A phenylalanine projecting from a helix lay at the center of the modelled binding site on the target, the sulfate transporter/antisigma-factor antagonist STAS from Hirschia. An 83-residue minibinder met this ring with its second helix and a loop. Every structure and outcome described here was computed, and none was measured.

Target sequence: MVEELATPQLEKIIQLESRLTGRAVDSLHLFLLEKSGTDDPILIDASEVTLIDTTAIQVLLSAEKECISREKQFQNNNMSSDFIGAMTTLGLANVVDRWRDGNV

Starting binder sequence: SNSEEERREDLKELKELAQRLEKGEESVLPSVYALVMGMPELQARFSKKDPELMQKFKAQSMSKEEKKEFAKILIEVVEELLN

In silico complex, binder last:
């Protein structure tokens, strides 16, 4: 039986804040850079995002690319409608489909 | 100086973020991380209270309960630095 192991899996999930613009993006970037230096997967929860700019999207795409190159898991399959809408407006619907359908 | 005022404003912001983290709002963690990693004096003072938890914070390997405990100690440290 899996005991309360939700803790290890949930503790690895990086919850994105609702407004990913400006300094919040810089903070996320630093946080993900440090995580990229480890063997840990990058598991994103974007369900609370209400506003995101192109820099934040670039930070997430760069994290995905780094994970692919190191054969690490990248996951962003819990996206808010605002997050999806922003990606779609930027012509990145193919990325949304990739993230929604599976882990990298 | 302007530098000291900026430090105090950063500490006030960090306290507010730590209070949100203590309540379980984990989405503030990257912002907490960015501020704490930029404050060596704060890191040293925190490490005197709980060096193991500071190491887990730097390694981004804290459990949910450890995040709340980190936030409690962080509030104490920030209040000491503001006084």
């Amino acid at each position: 039986m899996v005991e309360e192991l939700a803790t290890p899996q949930l503790e690895k999930i990086i919850q994105l804040e609702s407004r990913l613009t400006g300094r919040a993006v810089d903070s996320l970037h630093l946080f993900l850079l440090e995580k990229s230096g480890t063997d840990d997967p990058i598991l994103i929860d974007a369900s609370e995002v209400t506003l995101i700019d192109t820099t934040a999207i670039q930070v997430l795409l760069s994290a995905e690319k780094e994970c692919i190159s190191r054969e690490k898991q990248f996951q962003n399959n819990n996206m808010s409608s605002d997050f999806i809408g922003a990606m779609t407006t930027l012509g990145l619907a193919n990325v949304v489909d990739r993230w929604r359908d599976g882990n990298v | 100086s302007n530098s000291e005022e900026e430090r105090r404003e950063d500490l006030k912001e960090l306290k507010e973020l730590a209070q949100r983290l203590e309540k379980g709002e984990e989405s503030v963690l990257p912002s907490v991380y960015a501020l704490v990693m930029g404050m060596p004096e704060l890191q040293a003072r925190f490490s005197k209270k709980d060096p193991e938890l500071m190491q887990k914070f730097k390694a981004q390997s804290m459990s949910k309960e450890e995040k709340k405990e980190f936030a409690k100690i962080l509030i104490e440290v920030v209040e000491e630095l503001l006084n």

Each mutant was made from, and compared with, the best design so far, called the template.

The first mutant changed binder Leu29 to Lys and Gln60 to Arg. Both original residues rested on that ring, target Phe31, and the loop glutamine also hydrogen-bonded to the Phe31 backbone and touched target Lys35. Computed binding went down sharply. The binder could not be placed reliably, perhaps because new positive charges suited neither a hydrophobic patch nor a neighboring lysine.

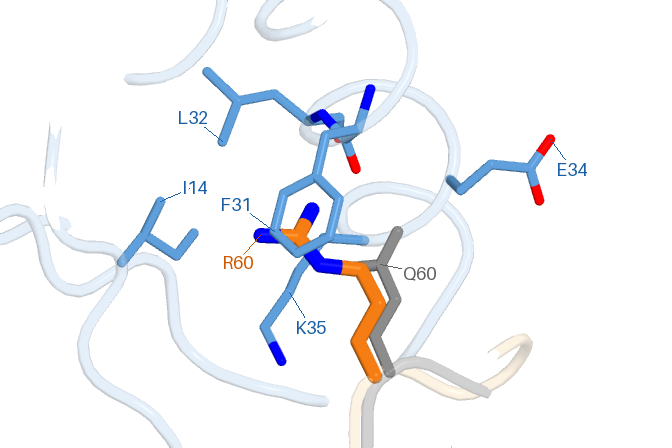
Gln60 to Arg is overlaid on the template's pose near target Phe31 and Lys35, with the old side chain gray, the new one orange and target residues blue. Throughout, dashed lines are the polar contacts of just the one model drawn; the text follows the consensus of the predictions, so the two can differ.

Binder Tyr33, which lay against target Leu30, Phe31 and Glu34, was changed to Gln. Predicted affinity decreased greatly, and no dependable binding arrangement emerged. Glutamine probably could not replace the broad surface of an aromatic ring.

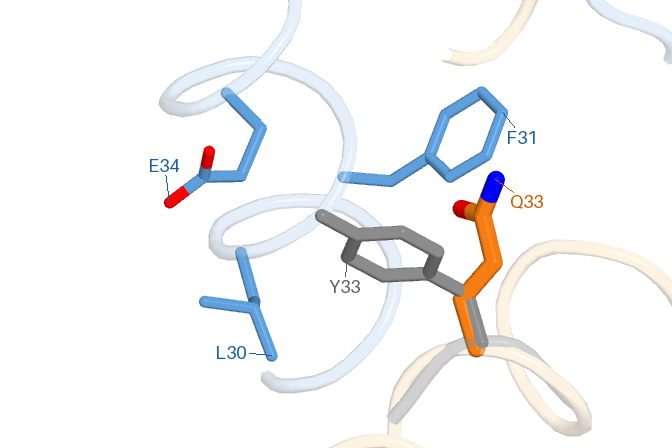
Tyr33 to Gln is overlaid on the template's pose beside target Leu30, Phe31 and Glu34.

Next, Tyr33 to Phe removed that ring's hydroxyl, while Ala34 to Asn enlarged a binder residue touching target Ser27. Predicted binding was weaker. The binder's placement was uncertain, and either the missing hydroxyl or crowding by asparagine could have been responsible.

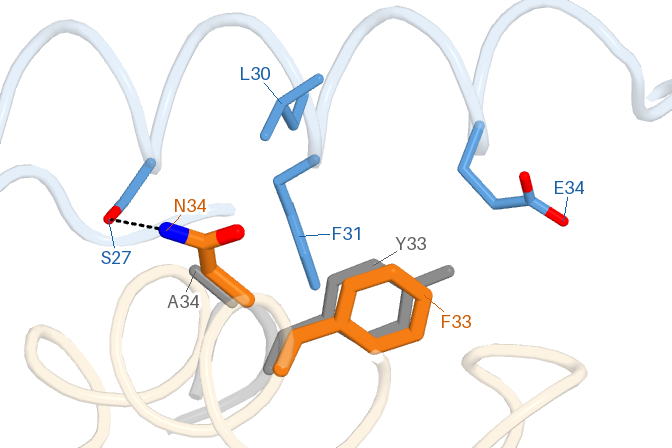
Tyr33 to Phe and Ala34 to Asn appear with target Ser27, Leu30, Phe31 and Glu34.

In the binder's loop, Met62 to Leu replaced a residue that only grazed target Glu11. Predicted affinity increased greatly, and this mutant became the template. Leucine made no consistent contact with the target, so the contacts did not explain the gain.

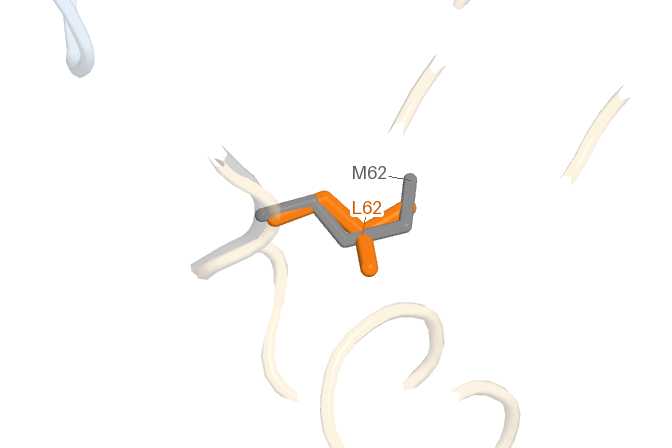
Met62 to Leu is shown with no target residue near enough to draw.

Lys67, in the binder's fifth helix, also brushed target Glu11 and was changed to Arg. Computed binding went up, and the edit was carried forward. Arginine hydrogen-bonded to the Glu11 backbone, plausibly helped by its longer reach and multiple donor groups.

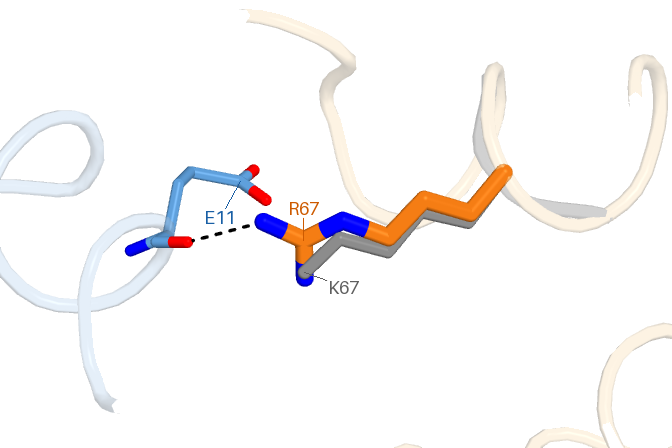
Lys67 to Arg is shown beside target Glu11.

Gln60 to His altered only the binder residue spanning target Phe31 and Lys35. The mutant was predicted to bind far more weakly and had no well-defined placement. A shorter, stiffer side chain may have been unable to reproduce glutamine's hydrogen bond to the target backbone.

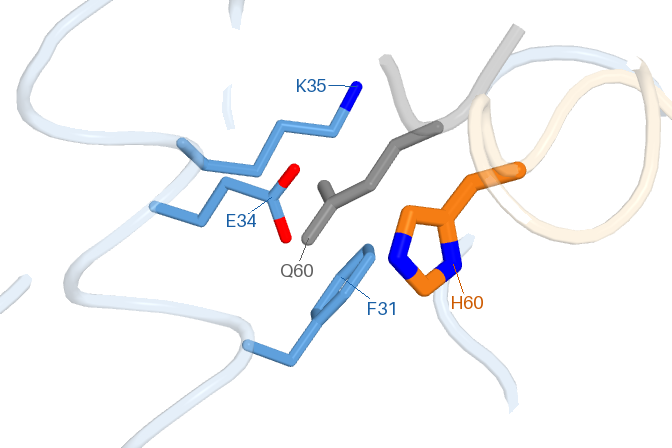
Gln60 to His appears with target Phe31, Glu34 and Lys35.

Binder Ala34, whose methyl group met target Ser27, became Val. The predicted effect was strongly negative. Valine additionally reached target Leu30, but binder Tyr33 lost its own contact there, suggesting that the added bulk displaced a more useful neighbor.

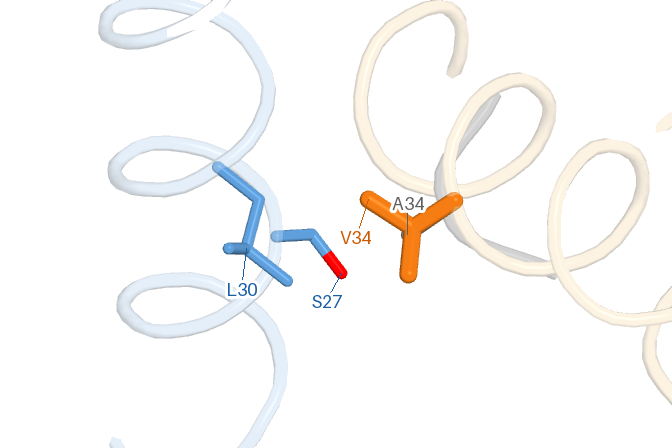
Ala34 to Val is shown against target Ser27 and Leu30.

Binder Ser31 lay just within reach of target Glu17 and Ser27 and was changed to Glu. Predicted binding was much weaker. No reliable complex was modelled, possibly because the larger, acidic side chain was crowded and repelled by Glu17.

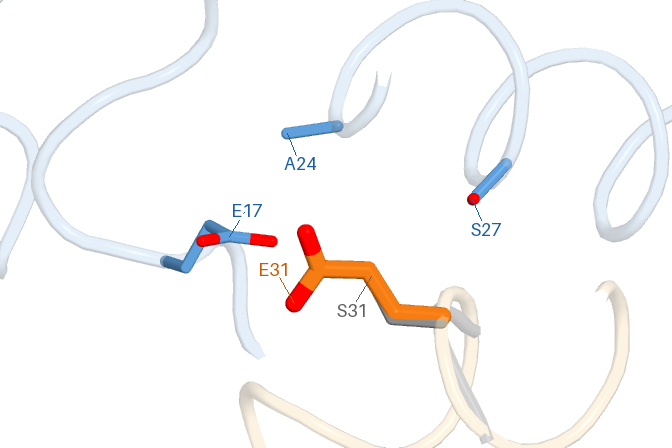
Ser31 to Glu is overlaid on the template's pose near target Glu17, Ala24 and Ser27.

At the same lightly engaged binder position, Ser31 to Thr added just a methyl group. Computed binding went down steeply, even though threonine hydrogen-bonded to target Glu17. Together, the two substitutions suggested little tolerance for anything larger than serine.

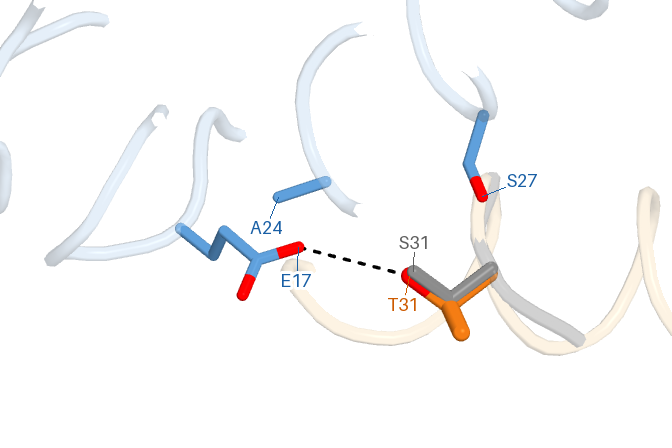
Ser31 to Thr appears with target Glu17, Ala24 and Ser27.

Asp10 to Glu and Leu29 to Phe came together, at binder positions that skimmed target Arg23 and leaned on target Phe31, respectively. Predicted affinity decreased. The glutamate found no lasting partner, while the new ring still met Phe31. Binder Ser31 gained a hydrogen bond to target Glu17, but binder Tyr33 lost target Leu30, so the packing may have been disturbed.

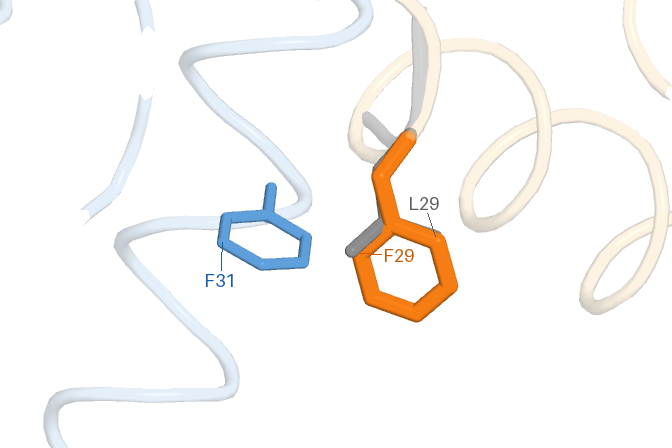
Leu29 to Phe is shown against target Phe31.

Arg67 to Tyr replaced the binder's hydrogen-bond donor to the backbone of target Glu11. Predicted binding was far weaker. Tyrosine settled against target Lys12, the binder shifted, and its Gln60 lost contact with target Lys35. Arginine had probably helped hold the binder in position.

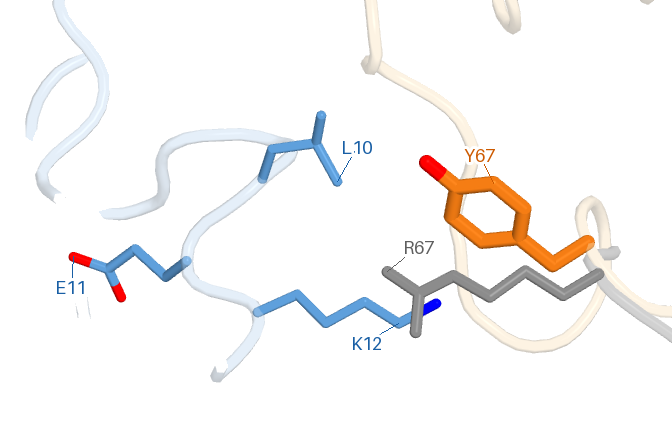
Arg67 to Tyr appears with target Leu10, Glu11 and Lys12.

Binder Ser27, lying against target Gln15 and Glu17, became Arg, while binder Gln60, at target Phe31 and Lys35, became Asp. A large decrease in predicted affinity followed. Arginine formed a salt bridge with target Glu48, and aspartate with Lys35, but the hydrogen bond to the Phe31 backbone disappeared. Surface salt bridges compete with water and may have been poor compensation.

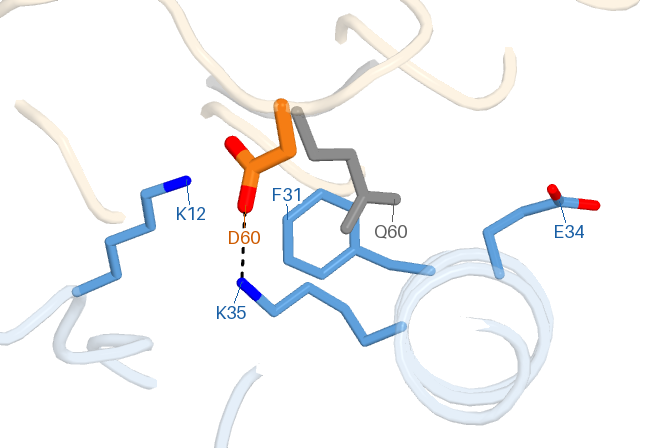
Gln60 to Asp is shown among target Lys12, Phe31, Glu34 and Lys35.

Another mutant combined binder Glu26 to Lys with Leu29 to Val. The glutamate had scarcely reached target Gln15, and the leucine had rested on target Phe31. This mutant was predicted to bind more tightly and became the template. Lysine hydrogen-bonded to the backbones of target Leu10 and Ile13, and valine kept the Phe31 contact. Binder Arg67 lost its backbone hydrogen bond but held target Glu11 through a salt bridge. Backbone carbonyls suit lysine's positive tip, a plausible source of the gain, although neither edit was tested alone.

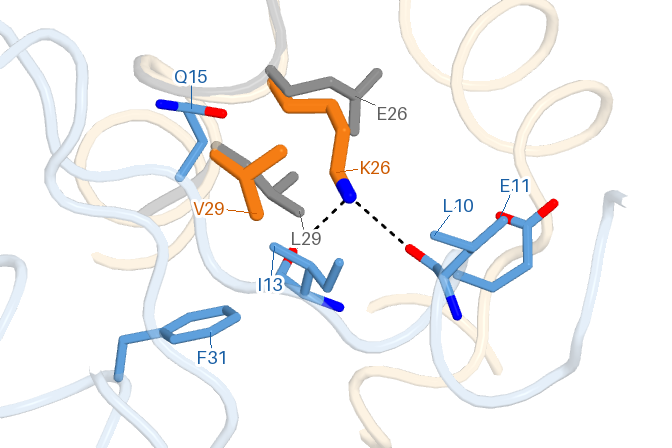
Glu26 to Lys and Leu29 to Val appear with target Leu10, Ile13, Gln15 and Phe31.

Gln60 to Asp was then paired with Arg67 to Asp, changing the binder's links to the target's Phe31 backbone and Glu11. Computed binding went down a long way. Binder Asp60 touched target Lys12 and Phe31 and formed a salt bridge with Lys35, and the backbone of binder Leu62 bonded to Lys12. However, both original links vanished, as did those from binder Lys26 to target Ile13 and binder Tyr33 to target Leu30. These losses apparently outweighed the gains.

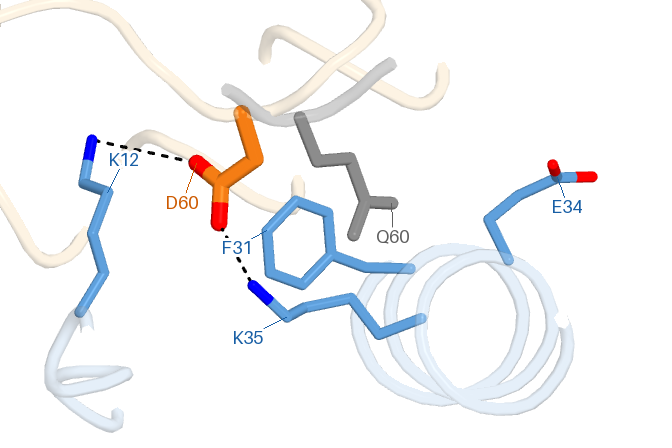
Gln60 to Asp is drawn with target Lys12, Phe31, Glu34 and Lys35.

Binder Lys26, bonded to target Leu10 and Ile13, became Ala, and binder Ala34, against target Ser27, became Pro. The predicted effect was large and negative. Alanine merely brushed target Gln15. Proline reached target Leu30 as binder Tyr33 lost it, and binder Gln60 lost its hydrogen bond and its contact with target Lys35. Both the removal of lysine's bonds and helix distortion by proline could have contributed.

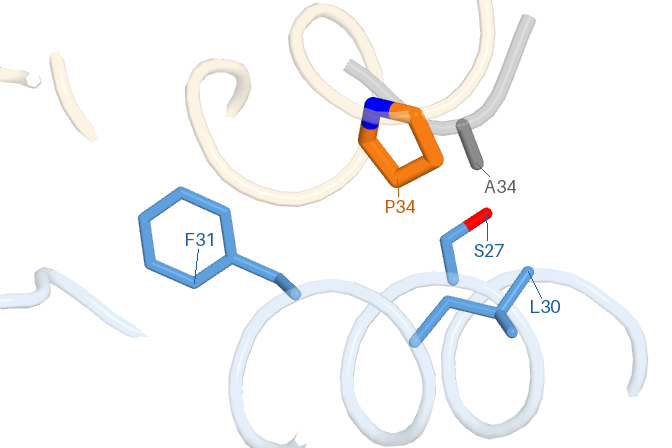
Ala34 to Pro appears with target Ser27, Leu30 and Phe31.

Ser27 to Ile put a hydrophobic side chain where the binder met target Gln15 and Glu17. Predicted affinity decreased. Isoleucine kept both contacts and added target Leu16, but probably suited the polar surroundings less well.

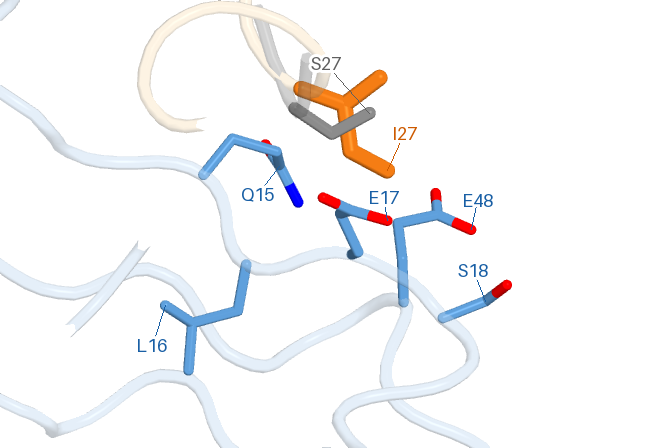
Ser27 to Ile is shown near target Gln15, Leu16 and Glu17.

Binder Pro30, which in this template sat against target Leu28 and Phe31, was changed to Val. Computed binding was essentially unchanged, and the template was retained. Valine kept those contacts and added target Ser27, while binder Ser27 lost target Gln15. Either compact, nonpolar residue seemed to fit.

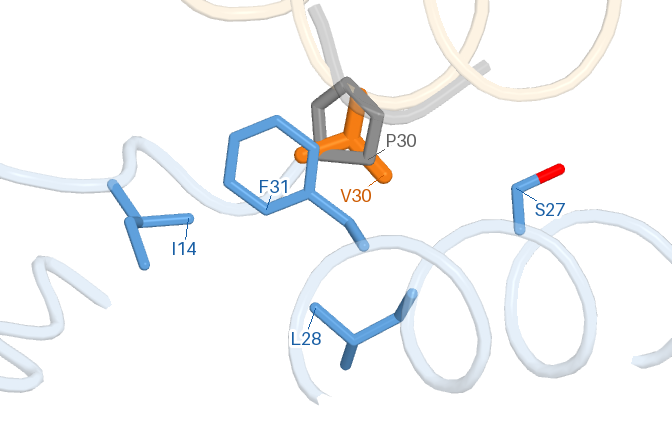
Pro30 to Val appears with target Ser27, Leu28 and Phe31.

The best design overall carried Glu26 to Lys, Leu29 to Val, Met62 to Leu and Lys67 to Arg. Its interface was modelled with confidence, and its predicted binding was far stronger than the starting design's.

Final binder sequence: SNSEEERREDLKELKELAQRLEKGEKSVVPSVYALVMGMPELQARFSKKDPELMQKFKAQSLSKEERKEFAKILIEVVEELLN

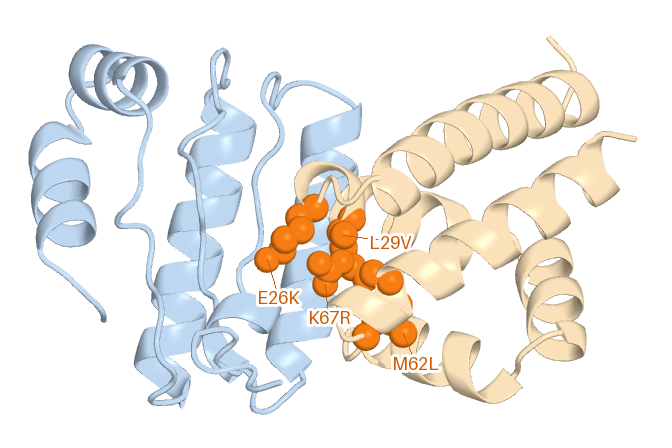
The final complex shows the target in pale blue, the binder in pale orange and the side chains changed from the start as orange spheres.

Against this target, the predictions favored surrounding Phe31 with compact nonpolar residues at binder positions 29 and 30, tyrosine at 33, and a glutamine at 60 that reached the target backbone. They also favored binder Lys26 for the backbones of target Leu10 and Ile13, binder Arg67 for target Glu11, and, for unclear reasons, leucine at binder position 62. Binder Asp10 and Glu13 formed salt bridges with target Arg23, and the backbone of binder Lys64 bonded to target Glu11, although binder Glu65 left a like charge nearby.

The predictions argued against enlarging binder Ser27, Ser31 or Ala34, removing the ring of binder Tyr33, or trading the hydrogen bond of binder Gln60 for a salt bridge. Extra contacts often came with weaker predicted binding when the established ones around target Leu30 and Phe31 were lost.